Scientist: The target is hemolysin XhlA from Bacillaceae: MINIDVLEEKVKRLEEDMDKIKKEVSMLLIKKETMIYKLDQIQKQLDEIQTSVNRDSGWRGFLIDFIKAAAQIAALVAAGKFIF

The starting minibinder is: SELEELMKQFREEIKNSKNPEKLEMLFAVRSLKIFISQLKEAVENGSIEEMIKTVEEYIEFLKEFRKLAKNKEIVDRLIEPLEKLLEVFKKKAS

Folding the sequences together gives this model.
């Protein structure tokens, strides 16, 4: 004989657990998309640096741009700690 | 691998380069573009093992590149954050 009150509590607990899992999955997807977005930004910055170096116009100033790219890699470390 | 082919090209071109500082910068930028593309693919796949392998292989490339580069400081500025990134990935994988 199943107790209806006990079953209702178990169902409510399962619903709460499912809601928590949905929120955790949503957060993981946001973290993954954040890392991909940062990698895309670095790719665009590198394309600009490459174009400038190929033109040989003020390429020694690329140390500043290259330091910016290295700093973006350090930002990946921060994102890695957040995501993983 | 793309990085192995790039290193072969760099070794060949640096021997006779009239502007080695420019050549070193060009190859550093090209190598970083390859790494970022490979890391993006590993993240898209959701594979922490692929992410670790990608970072390890690029650090190995940079160490070999450093041996040939006159400006070792520019290479060291890449290696340091990558080693920290590798530590983060390895802790999450364990």
């Amino acid at each position: 004989m199943i107790n209806i009150d006990v079953l209702e509590e178990k169902v409510k607990r399962l619903e709460e657990d499912m809601d928590k899992i949905k929120k955790e999955v949503s957060m993981l997807l946001i973290k993954k998309e954040t890392m991909i977005y940062k990698l895309d930004q670095i790719q665009k910055q590198l394309d600009e640096i490459q174009t400038s170096v190929n033109r040989d116009s003020g390429w020694r100033g690329f140390l500043i741009d290259f330091i910016k790219a290295a700093a973006q890699i350090a930002a990946l470390v921060a994102a890695g700690k957040f995501i993983f | 691998s793309e990085l192995e082919e790039l290193m072969k090209q760099f070794r060949e071109e640096i021997k006779n380069s009239k502007n080695p500082e420019k050549l070193e910068m060009l190859f550093a930028v090209r190598s970083l573009k390859i790494f970022i593309s490979q890391l993006k693919e590993a993240v898209e796949n959701g594979s922490i093992e692929e992410m670790i392998k990608t970072v390890e292989e690029y650090i190995e490339f940079l160490k070999e590149f450093r041996k040939l580069a006159k400006n070792k400081e520019i290479v060291d500025r890449l290696i340091e954050p990558l080693e920290k990134l590798l530590e983060v990935f390895k802790k999450k994988a364990s």

Where do they meet?

Colleague: Binder helices 2 and 4 lie along a mostly helical, largely hydrophobic surface running from target K32 to F84. Binder K33 and K40 add salt bridges to target D47 and D40. Every structure and binding effect here is computed rather than measured. Each round is compared with the best design so far, the reference.

Scientist: Do the binder mutations K40V and R77F together raise predicted binding?

Colleague: They don't; they lower it sharply. Valine cannot keep the salt bridge to target D40, while binder R77 only grazed target I67 and A70. The variant has no reliable pose, and this round cannot separate the two mutations.

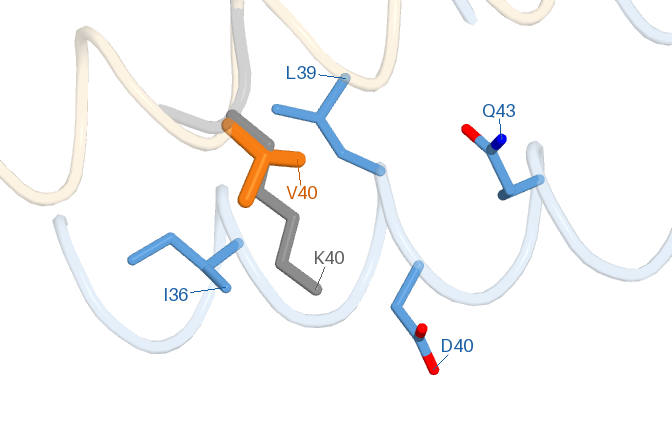
K40V near target I36, L39, D40 and Q43, with the old side chain gray, the new one orange and target residues blue. In every panel, a dashed line is a polar contact in that particular model; the text goes by what most predictions agree on, which may be fewer bonds.

Scientist: What would you expect P81F to do to binding?

Colleague: Probably weaken it. This helix 4 proline rests against target I73 and A74. Phenylalanine may be too bulky there, though its contacts are uncertain because the variant cannot be placed confidently.

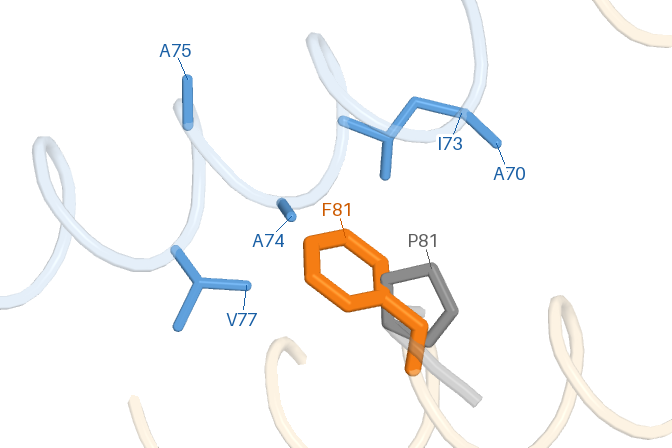
P81F laid onto the earlier design's pose, near target A70, I73, A74 and V77.

Scientist: Is binding lost with K40F?

Colleague: Yes, predicted binding declines steeply, and no dependable pose emerges. Both hydrophobic replacements at this helix 2 position remove the charge facing target D40, which suggests that the salt bridge matters.

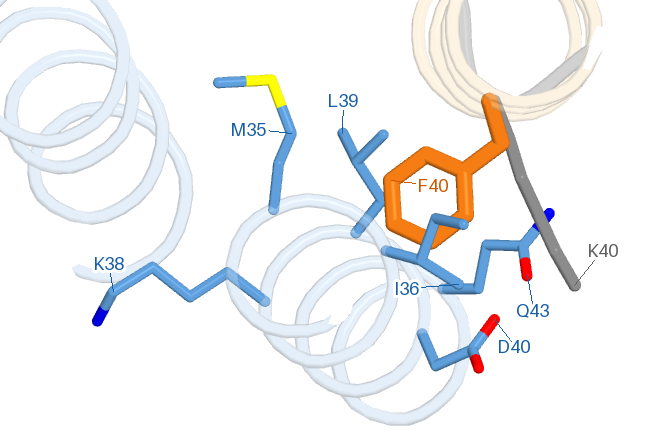
K40F laid onto the earlier design's pose, near target I36, L39, D40 and Q43.

Scientist: Rate I36V: helps, hurts, or neutral?

Colleague: Neutral, as modelled. The helix 2 isoleucine touches target L39, I42 and Q43, whereas valine reaches only L39. A slightly smaller hydrophobic group apparently suffices. The starting design remains the reference.

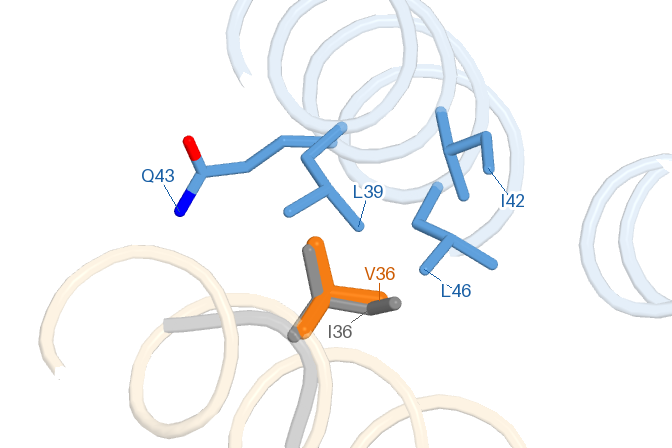
I36V beside target L39, I42, Q43 and L46.

Scientist: Say we put V43S into the binder. Gain, loss, or no real change?

Colleague: A large predicted loss. This helix 2 valine nestles against target M35 and I36, and with serine the complex has no convincing arrangement. A small polar group probably covers those hydrophobic side chains poorly.

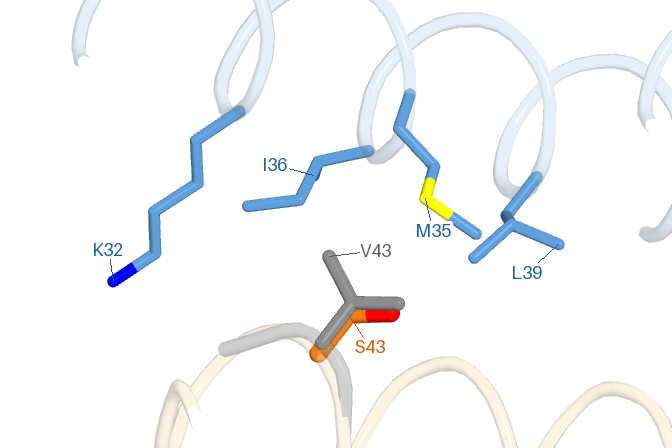
V43S beside target K32, M35, I36 and L39.

Scientist: Does F89Y hurt or help?

Colleague: It helps predicted binding, and Y89 joins the reference. The helix 4 phenylalanine only brushed target F84. Tyrosine lies against target V77 and K81 and hydrogen-bonds to the V77 backbone, so its hydroxyl plausibly anchors the ring. Packing shifts elsewhere too: binder F35 gains target I73, while binder P81 loses it.

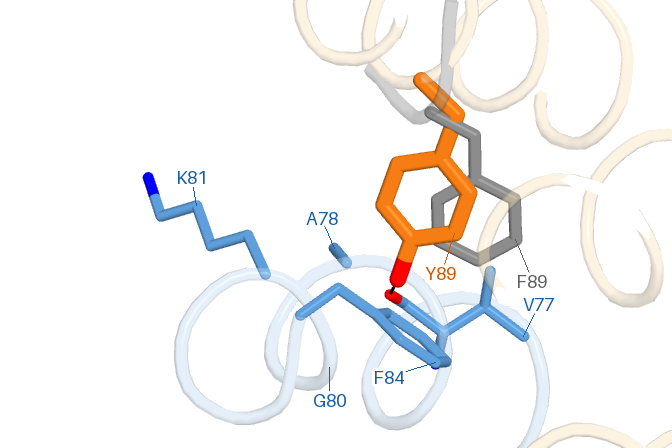
F89Y, with the old binder laid onto the new pose, near target V77, K81 and F84.

Scientist: Does K22R raise binding?

Colleague: It does in the prediction, and R22 is carried forward. The helix 2 lysine touched target V53, D56 and W59. Arginine stays against D56 and W59 and hydrogen-bonds to the backbone of target V53 and N54. Its broad guanidinium group seems suited to reaching neighbouring carbonyls.

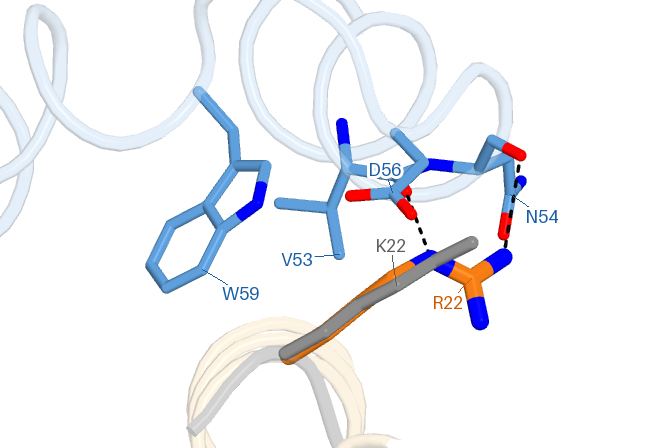
K22R beside target V53, N54, D56 and W59.

Scientist: What do you expect from M25G, if anything?

Colleague: Probably much weaker binding. The methionine sits among target V53, W59, L63 and F66, and the glycine variant has no trustworthy pose. Removing the side chain likely empties that hydrophobic patch, and glycine may also loosen helix 2.

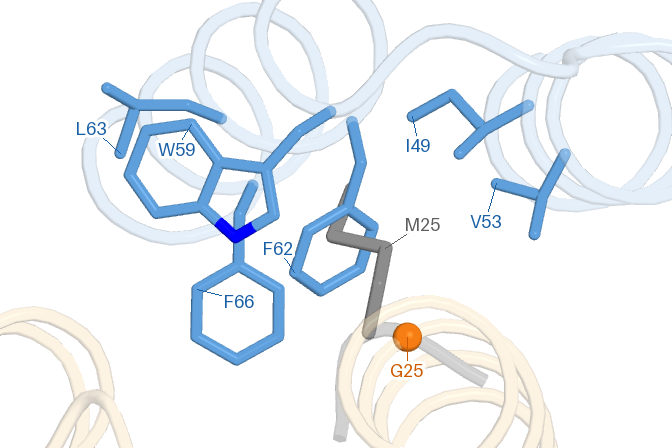
M25G among target V53, W59, L63 and F66.

Scientist: Is binding lost with L39I plus I48S?

Colleague: No, there is a large predicted gain, and both enter the reference. Binder position 39, in helix 2, still touches target L39 and V77, and position 48, in helix 3, still touches target F84, so their own contacts don't explain it. Elsewhere, binder K40 gains target I36, binder R77 gains target I67, and binder V88 forms a backbone hydrogen bond to target K81. The helices may settle better, but neither mutation can be credited alone.

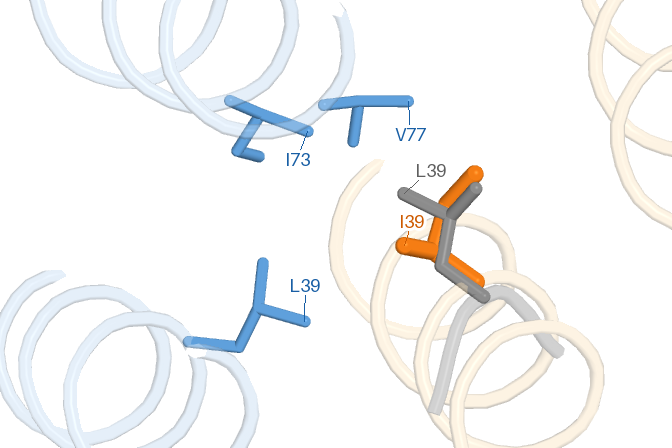
L39I beside target L39, I73 and V77.

Scientist: How would you rate S48L with P81F?

Colleague: The pair hurts predicted binding. Leucine keeps the contact with target F84, while position 81 trades target A71 for A74. Some packing is gained elsewhere, but binder M25 loses target L63, and binder K40 loses target I36 and a hydrogen bond to Q43. Given its earlier result, P81F is the likelier cause.

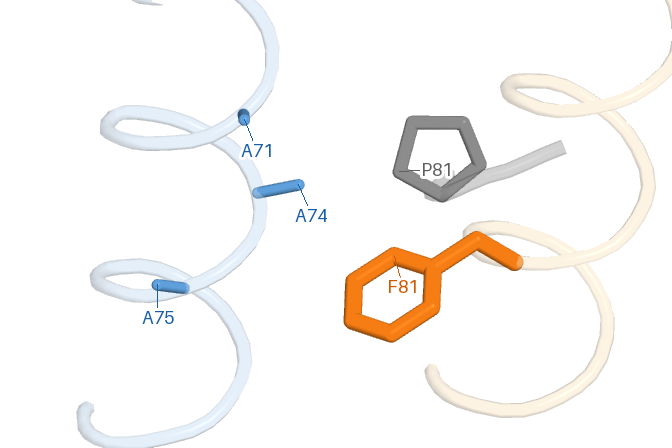
P81F beside target A71, A74 and A75.

Scientist: Suppose we make R22K. Gain, loss, or no real change?

Colleague: A predicted loss. Lysine lies against target V53, D56 and W59 but gives up the hydrogen bonds to the V53 and N54 backbone. The charge is unchanged, which points to arginine's hydrogen-bonding geometry.

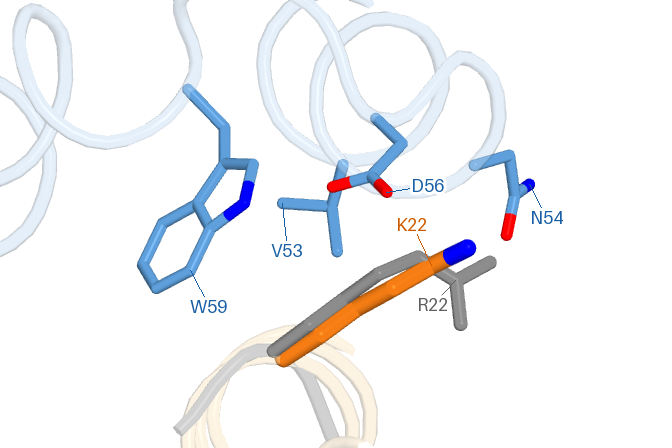
R22K beside target V53, N54, D56 and W59.

Scientist: Does R22H hurt or help?

Colleague: It hurts, as modelled. Histidine retains the bond to the target V53 backbone and the contact with W59, but loses N54 and D56. It is probably too short to span the site as arginine does.

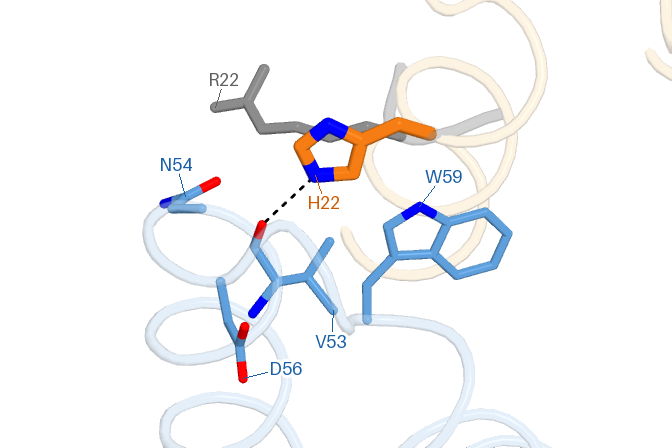
R22H beside target V53, N54, D56 and W59.

Scientist: Does R22K combined with I36T raise binding?

Colleague: It doesn't; predicted binding falls sharply. Lysine again loses the backbone bonds. Threonine keeps target L39, Q43 and I73 but loses I42, and binder K40 no longer bonds to target Q43. The drop exceeds that of R22K alone, so I36T appears to add harm. Since similarly sized valine was tolerated in the starting design, threonine's polarity is the likely problem.

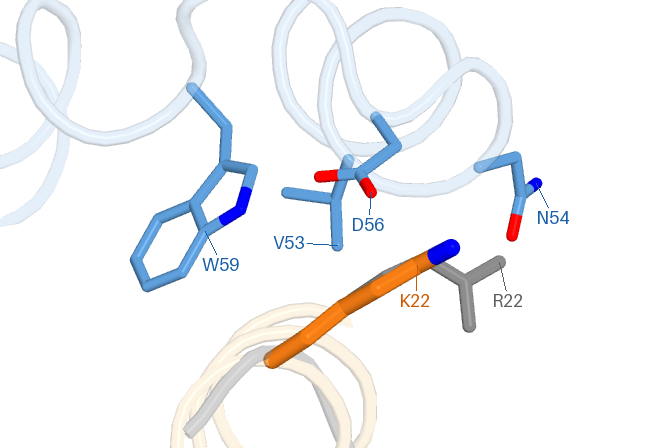
R22K with target V53, N54, D56 and W59.

Scientist: What should M25R do to binding strength?

Colleague: Probably nothing, by the prediction, so M25 stays. Arginine keeps target V53 and W59, exchanges L63 and F66 for F62, and adds a salt bridge to D56 and a hydrogen bond to the S57 backbone. Meanwhile, binder E21 loses its salt bridge to target R60. The changes seem to cancel, and unlike glycine, arginine still offers a long chain for packing.

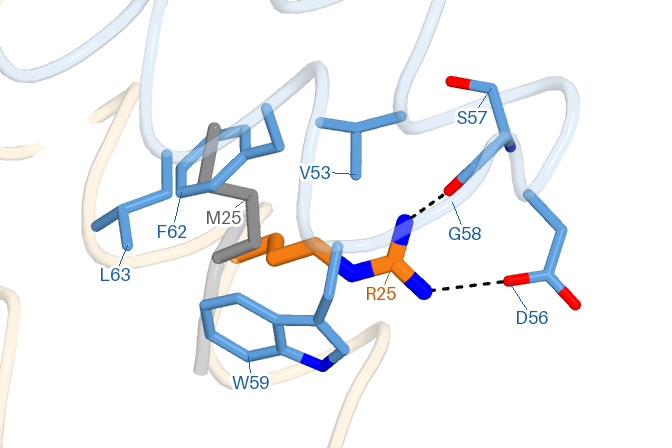
M25R among target V53, D56, S57, W59 and F62.

Scientist: Is binding lost with S48L alone?

Colleague: No, it's predicted to be preserved, and the reference keeps S48. Either side chain touches target F84. That tolerance further implicates P81F in their joint round. It also hints that L39I drove the earlier gain, though leucine is not the original isoleucine.

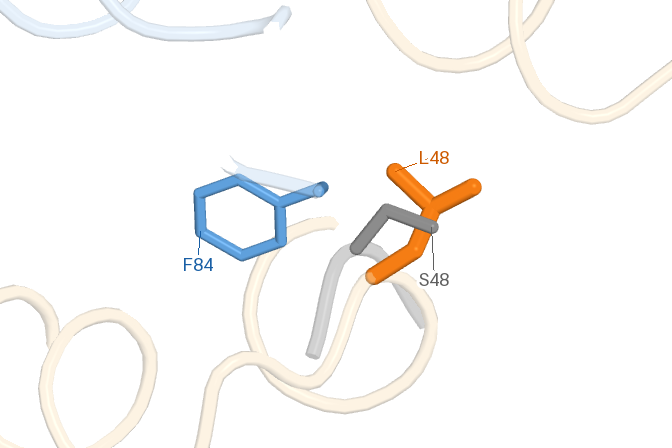
S48L beside target F84.

Scientist: Rate R77Y with P81F: helps, hurts, or neutral?

Colleague: Hurts, in the prediction. In helix 4, arginine touched target I67, whereas tyrosine finds no lasting partner. Position 81 again moves from target A71 to A74. The two effects aren't separated, but every variant carrying P81F has fared worse.

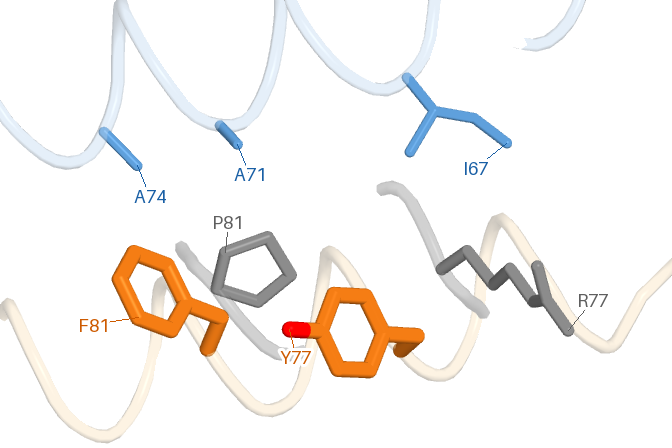
P81F and R77Y near target I67, A71 and A74.

Scientist: Say we introduce L85F. Gain, loss, or no real change?

Colleague: A large computed loss. The helix 4 leucine fits against target A74, V77 and A78, and phenylalanine loses A74. Among other shifts, binder K40, M51 and R77 lose target I36, V77 and I67 respectively. The rigid ring may fit poorly enough to disturb packing along the interface.

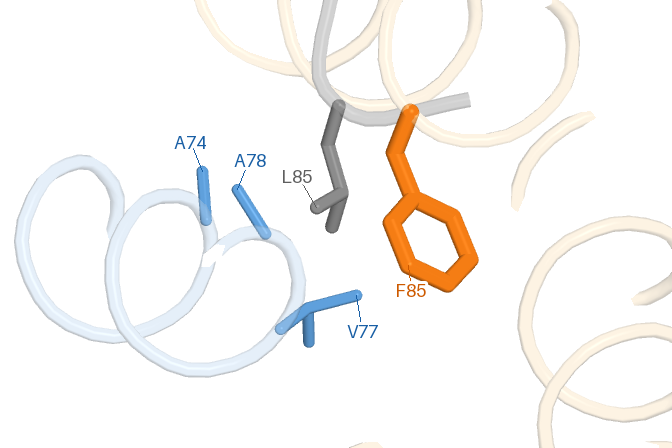
L85F beside target A74, V77 and A78.

Scientist: Does L82V hurt or help?

Colleague: Neither, as predicted, so L82 stays. This helix 4 leucine only skims target A74, and valine makes no consistent contact. Binder F35 loses target I73, apparently at little cost.

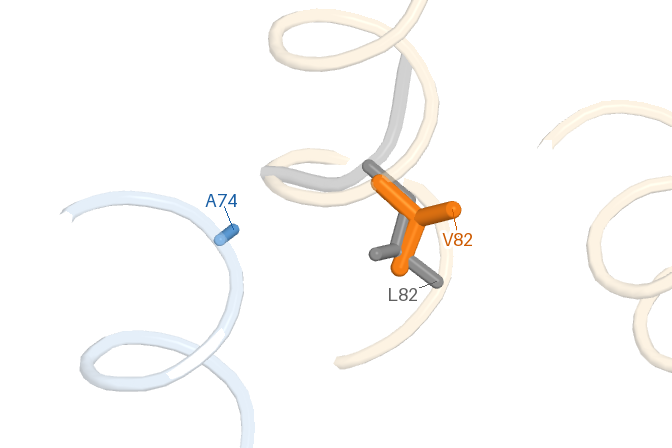
L82V near target A74.

Scientist: Which design comes out best overall?

Colleague: The one carrying K22R, L39I, I48S and F89Y. Its interface is modelled confidently, and its predicted binding is far better than the starting design's: SELEELMKQFREEIKNSKNPERLEMLFAVRSLKIFISQIKEAVENGSSEEMIKTVEEYIEFLKEFRKLAKNKEIVDRLIEPLEKLLEVYKKKAS

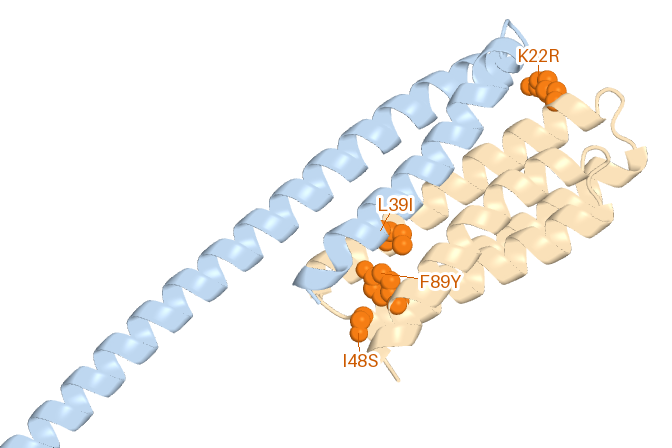
The whole final complex, with the target pale blue, the binder pale orange and side chains that differ from the start as orange spheres.

Scientist: So what does this target want from a binder?

Colleague: The predictions favor a well-fitted hydrophobic face secured by polar anchors. On the binder, that means a long side chain at 25, nonpolar branched ones at 36 and 43, and leucine at 85, with I39 and S48 favored as a pair. The anchors are binder R22 on the target V53 and N54 backbone, binder K40 opposite target D40, and binder Y89 on the target V77 backbone.

Binder positions 48 and 82 allow some variation. The predictions argue against glycine at 25, small polar groups at 36 or 43, hydrophobic replacements at 40, lysine or histidine at 22, and phenylalanine at 81 or 85, where the binder lies close to the target's alanine-rich stretch.